Interviewer: The target is the CI repressor: MTAIQKAIETVGGQTALAENLGVKQAHVWNWLWRNKRAPAKYIRQISKATNGSVSESDLLRDHEQQAIKD

The starting minibinder is: SPAEEEAIVMRIAREKLAEYADEYPPEIIERAIQAFKNNYKVLKEEPDDPETKREIEELGAEGFARNPLDQPGLVGLLKEEAAAAQ

A model of the two together, with the target as the first chain:
Amino acid sequence: MTAIQKAIETVGGQTALAENLGVKQAHVWNWLWRNKRAPAKYIRQISKATNGSVSESDLLRDHEQQAIKD
Amino acid sequence: SPAEEEAIVMRIAREKLAEYADEYPPEIIERAIQAFKNNYKVLKEEPDDPETKREIEELGAEGFARNPLDQPGLVGLLKEEAAAAQ
């Protein structure tokens, strides 16, 4: 399970995370299903939205996983 | 054109959701199709990263909508619309 998925579940859904970050639900949907990672510029804000239960390192690890997928 | 692109996205979403026609009312299926099309429009007009922008530019509406990774997301939209209607 990706860290972006855990963050979405922790805050209560895609719309809830989108509102917290000031983006649209479509963006969060894209991060979850298409990119499998949140953009780096939002990593700190996402971790803060989860009260640290999903760390910045967890979210960065999603990027590392996408870089080695084959 | 934008209208042609949206029609392509909706047609493909309808194809992918056809197997759910026995589980959900047609109006719920149509709402999910509209939600998927709206997500395409947002991502095209307000891309969240350069990779998404390049994907849509290179693959177009059909390539975007036929991405097999969209199936769980499309079913997710369907379930959200059904819950909102009840």

All structures and binding effects here are computed predictions, not measurements.

What do the binder substitutions E46->R and E55->F do?

Designer: They are predicted to diminish binding sharply. E46, in a loop, and E55, in helix 3, originally form salt bridges with the target's K24 and R34. The variant has no reliable placement, but removing acids that face positive residues is a plausible cause.

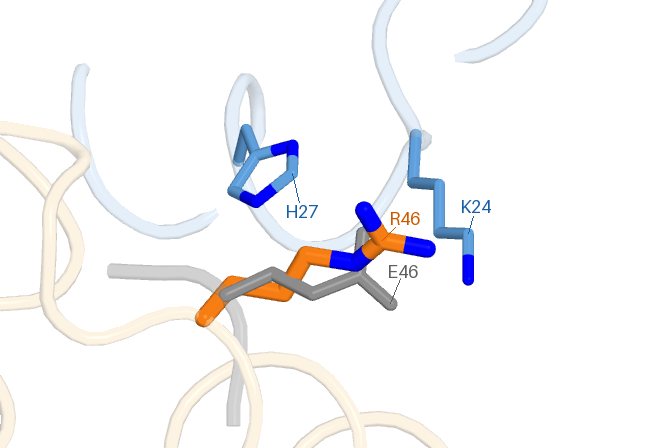
E46->R overlaid on the starting pose near target K24 and H27, with the old side chain gray, the new orange and the target's residues blue. Dashes in these pictures mark polar contacts in a single prediction; the description keeps to bonds found in a majority of the models.

Interviewer: What about D70->E and P72->E, in helix 5?

Designer: This is expected to be a much stronger binder, and it becomes the template for further substitutions. The longer E70 keeps the salt bridge to target R34 and adds packing against W29 and R34. E72 lies against target W33, as proline did. Extra reach at 70 may help, though neither substitution is isolated.

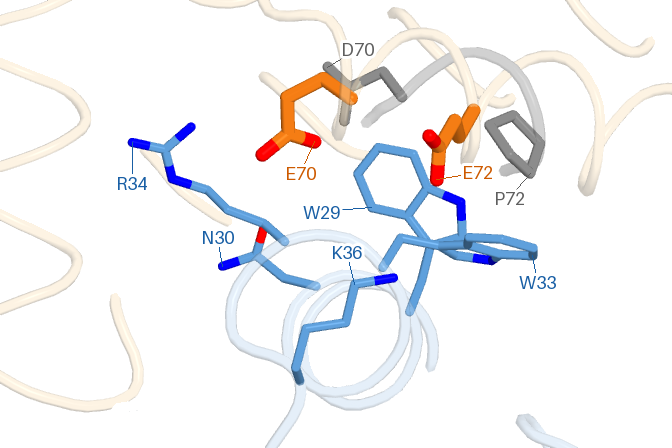
D70->E and P72->E with target W29, N30, W33, R34 and K36.

Interviewer: And A35->I and Y40->F in helix 2, with E70->R?

Designer: Together they are predicted to boost binding greatly, and all join the template. I35 now grazes target Q25, while position 40 still makes no lasting contact. R70 keeps the packing against target W29 and R34 and trades the salt bridge for a hydrogen bond to N30. That may offset placing a positive charge near R34, but the credit cannot be divided.

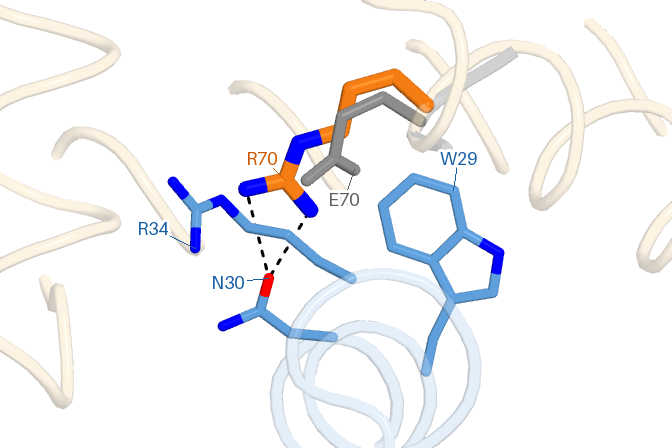
E70->R with target W29, N30 and R34.

Interviewer: How do E46->D and R70->D fare?

Designer: The pair is predicted to diminish binding substantially. D70 restores the salt bridge to target R34 but loses the bond to N30. D46 hydrogen-bonds to target H27 yet gives up K24, probably because aspartate is too short.

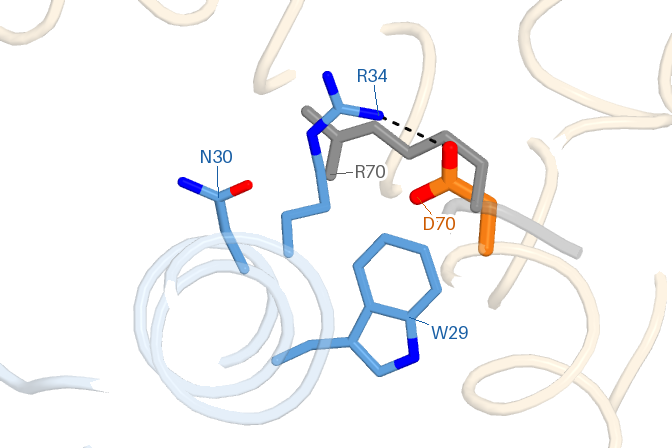
R70->D beside target W29, N30 and R34.

Interviewer: What follows from N39->L, E46->Q and D48->H?

Designer: A far weaker binder is expected, with no dependable bound arrangement. In the template, N39 rests against target A26 and W29, E46 pairs with target K24, and D48 hydrogen-bonds to target W31. Losing the loop's negative charges may contribute.

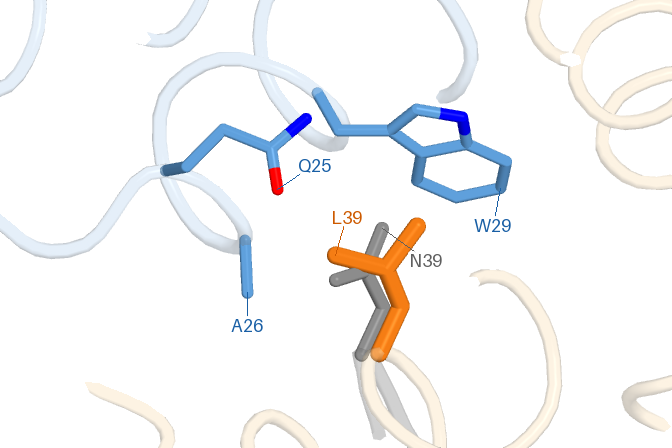
N39->L near target Q25, A26 and W29.

Interviewer: And N39->Q with D48->W?

Designer: This step is predicted to diminish binding greatly. Q39 keeps its packing and adds a hydrogen bond to target Q25. W48 spreads across target V23, H27 and Y42 but loses the bond to W31, suggesting that bulk is a poor exchange for this loop's polar fit.

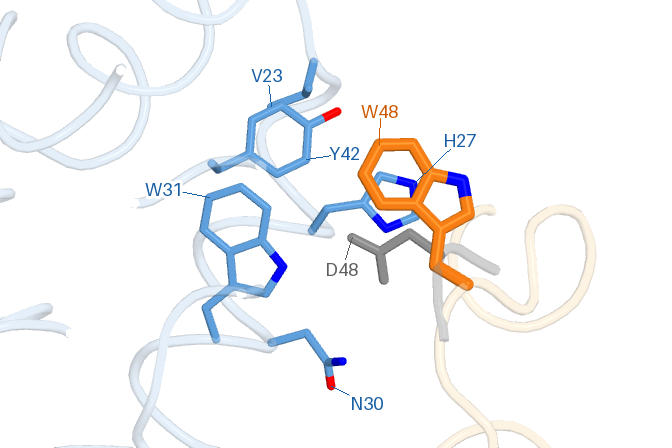
D48->W among target V23, H27, N30, W31 and Y42.

Interviewer: What happens with L43->W and E51->D?

Designer: The variant is expected to be a much weaker binder. L43, in helix 2, nestles among target A26, H27, W29 and N30; tryptophan retains only A26 and N30. Position 51 just skims target R34 either way, so an oversized ring at 43 seems the likelier problem.

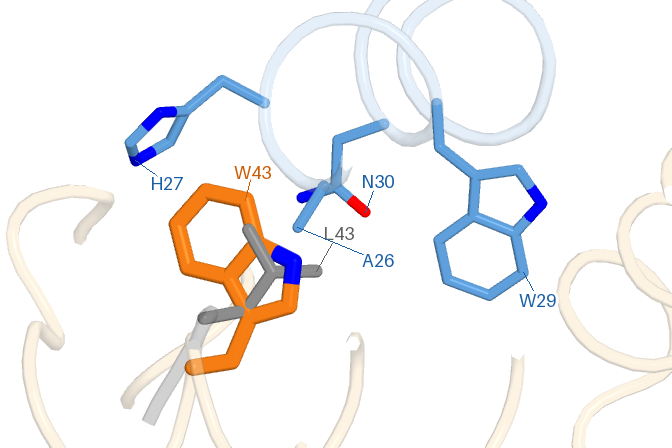
L43->W with target A26, H27, W29 and N30.

Interviewer: How about I35->A, R70->N and E72->A?

Designer: They are predicted to diminish binding steeply. A35 loses the light touch on target Q25, and N70 hydrogen-bonds to target R34 instead of N30. A72 still meets target W33 but lacks the salt bridge to target K36 that E72 makes in this template. Any of these could matter.

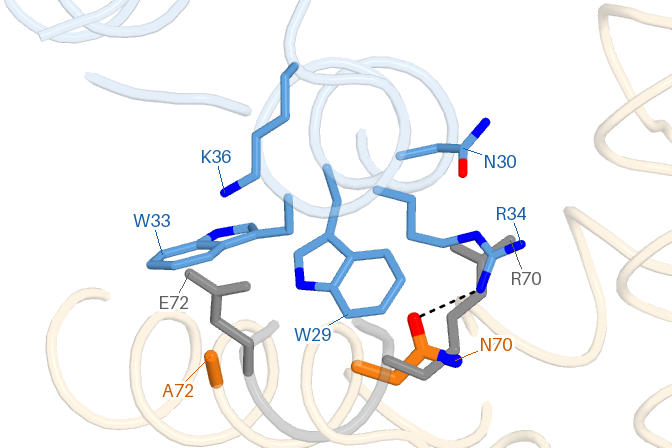
R70->N and E72->A with target W29, N30, W33, R34 and K36.

Interviewer: And V42->A, D48->N and L77->H?

Designer: The expectation is a far weaker binder. In helix 2, alanine only brushes target K24 and A26, where valine packed. N48 preserves aspartate's contacts without its charge. H77, in helix 5, stays against target W29 and adds hydrogen bonds to it and Q25, apparently too little compensation.

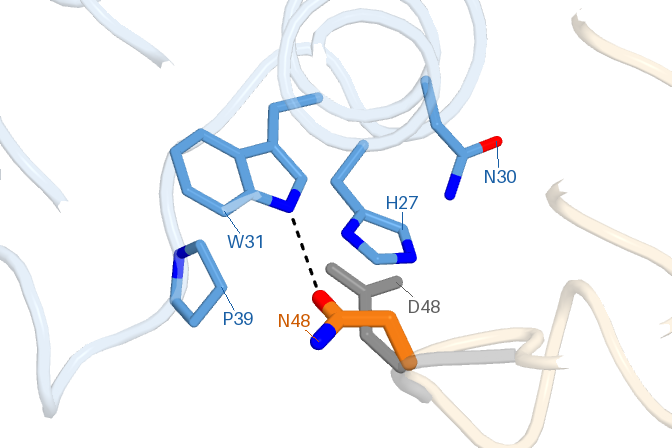
D48->N near target H27, N30, W31 and P39.

Interviewer: What do F64->I, R70->K and L77->I give?

Designer: This combination is predicted to diminish binding heavily. F64, in helix 4, leans on target W29; I64 loses that contact, although I77 keeps its own. K70 still bonds to target N30 but shifts from R34 to W33. Thinner coverage of W29 may be part of the cost.

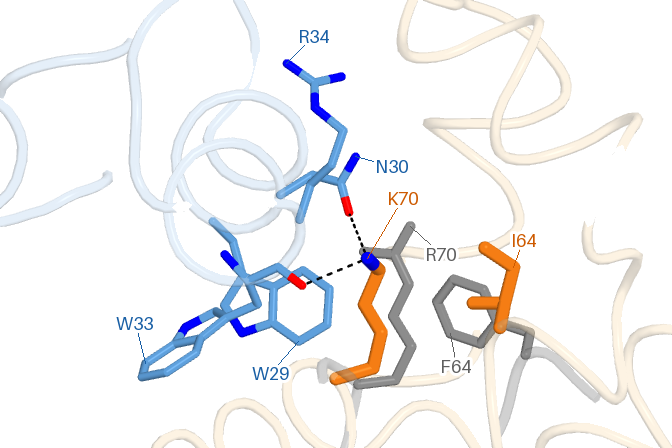
R70->K and F64->I with target W29, N30, W33 and R34.

Interviewer: What about D49->N with R70->K?

Designer: That is expected to be a much weaker binder. In the loop, N49 keeps the hydrogen bond to target N35 but drops the one to N30. K70 retains target W29 and N30, yet sits near R34 without packing against it. Arginine's broad, flat tip may tolerate that like charge better.

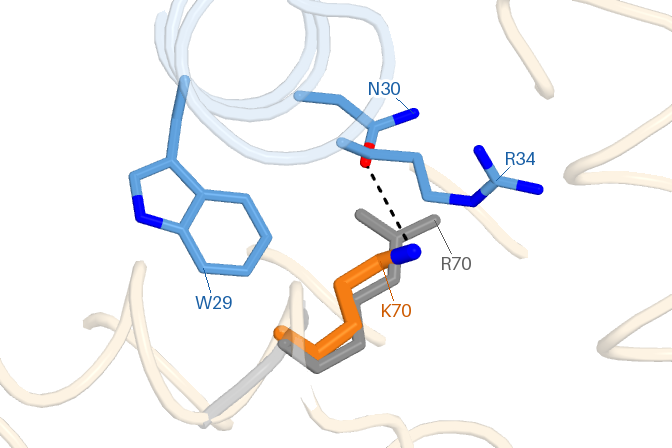
R70->K beside target W29, N30 and R34.

Interviewer: And L43->M, E46->R and F64->W?

Designer: They are predicted to diminish binding severely. M43 loses target A26 and H27, while W64 stays against target W29. R46 replaces the salt bridge to target K24 with a nearby positive charge, which probably repels it.

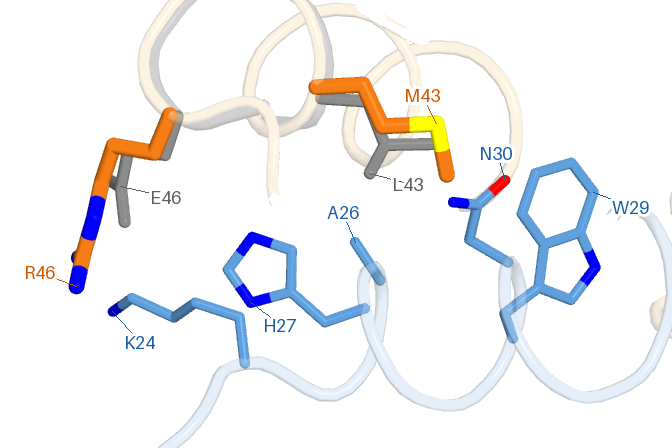
L43->M and E46->R with target K24, A26, H27, W29 and N30.

Interviewer: How do E46->D, G63->A and R70->P fare?

Designer: A much weaker binder is expected. D46 again loses target K24, and position 63 has no steady contact before or after. P70 merely grazes target W29, giving up N30 and R34; proline may also distort helix 5.

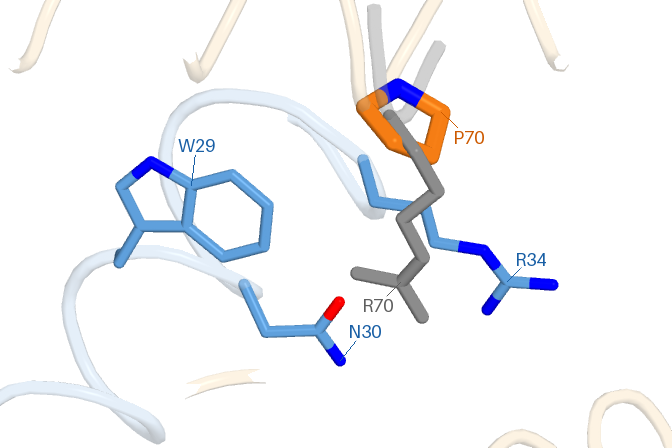
R70->P near target W29, N30 and R34.

Interviewer: What comes of V42->L, R70->K and L77->V?

Designer: The step is predicted to diminish binding sharply. L42 additionally reaches target H27, but the binder's E46 loses its salt bridge to target K24, perhaps through crowding. V77 still meets target W29, while K70 keeps only that residue, losing N30 and R34.

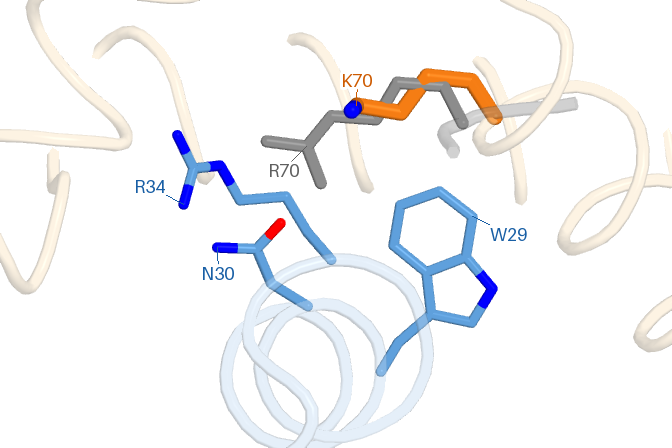
R70->K with target W29, N30 and R34.

Interviewer: And L43->F, L69->F and E72->Q?

Designer: This is expected to be a far weaker binder. F43 loses target H27, and Q72 keeps target W33 but forfeits the salt bridge to K36. F69 lies against target R34 as leucine did, so the contacts point more toward the other substitutions.

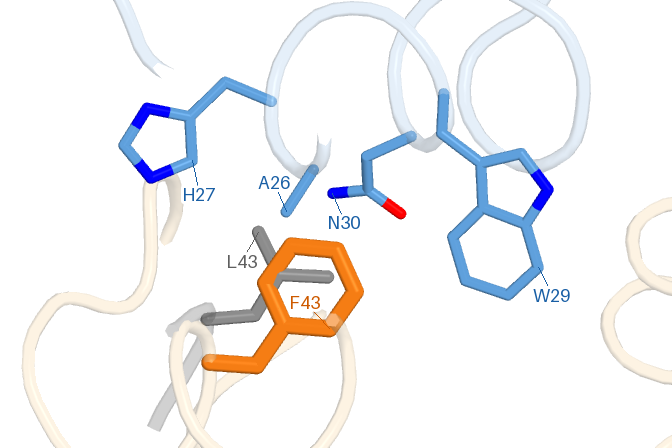
L43->F among target A26, H27, W29 and N30.

Interviewer: What about V42->A, L69->S and E72->I?

Designer: They are predicted to diminish binding. A42 has only faint contact with target K24 and A26, and S69 swaps packing on target R34 for a light touch there and at W33. I72 keeps target W33 but cannot pair with K36. Lost packing and charge may both contribute.

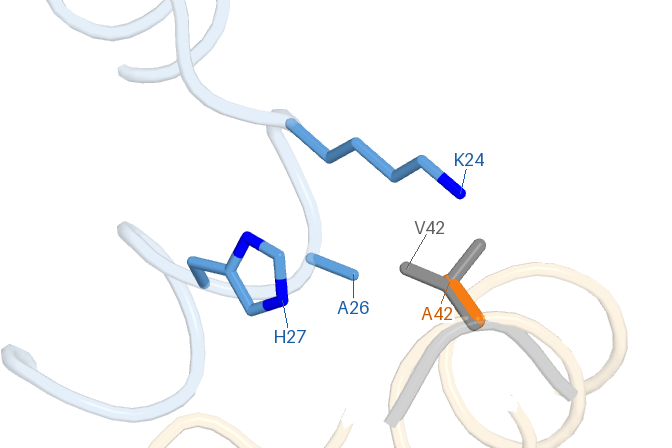
V42->A near target K24, A26 and H27.

Interviewer: Which design comes out best overall?

Designer: The template carrying A35->I, Y40->F, D70->R and P72->E, expected to be a much stronger binder than the start: SPAEEEAIVMRIAREKLAEYADEYPPEIIERAIQIFKNNFKVLKEEPDDPETKREIEELGAEGFARNPLRQEGLVGLLKEEAAAAQ

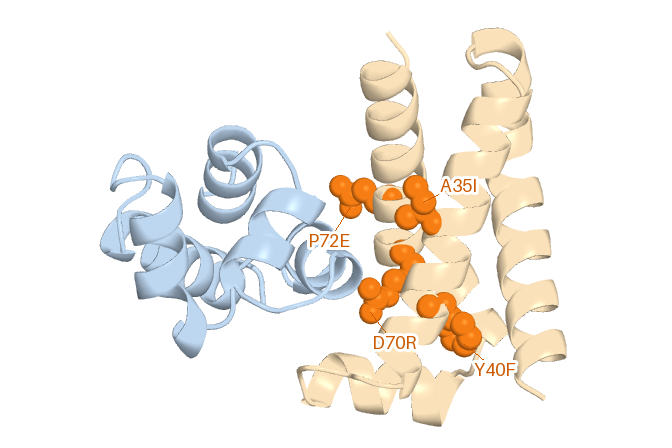
The final complex, with the target pale blue, the binder pale orange and side chains that differ from the start as orange spheres.

Interviewer: What does this target want from a binder?

Designer: The predictions favor covering the target's W29 with binder F36, N39, L43, F64, R70 and L77. Medium-sized hydrophobic side chains, V42 and L43, suit the stretch around target A26, and L69 supports target R34.

Acids surround that packing: E46 reaches target K24, E55 target R34 and E72 target K36, while D48 hydrogen-bonds to target W31 and D49 to target N30 and N35. At binder position 70, arginine combines packing with a bond to target N30.

The predictions disfavor shortening, neutralizing or reversing E46, removing the other acids, resizing V42, placing aromatic rings at 43, and replacing R70 in this template, even with lysine. Because every step combines substitutions, each single-position preference remains an inference.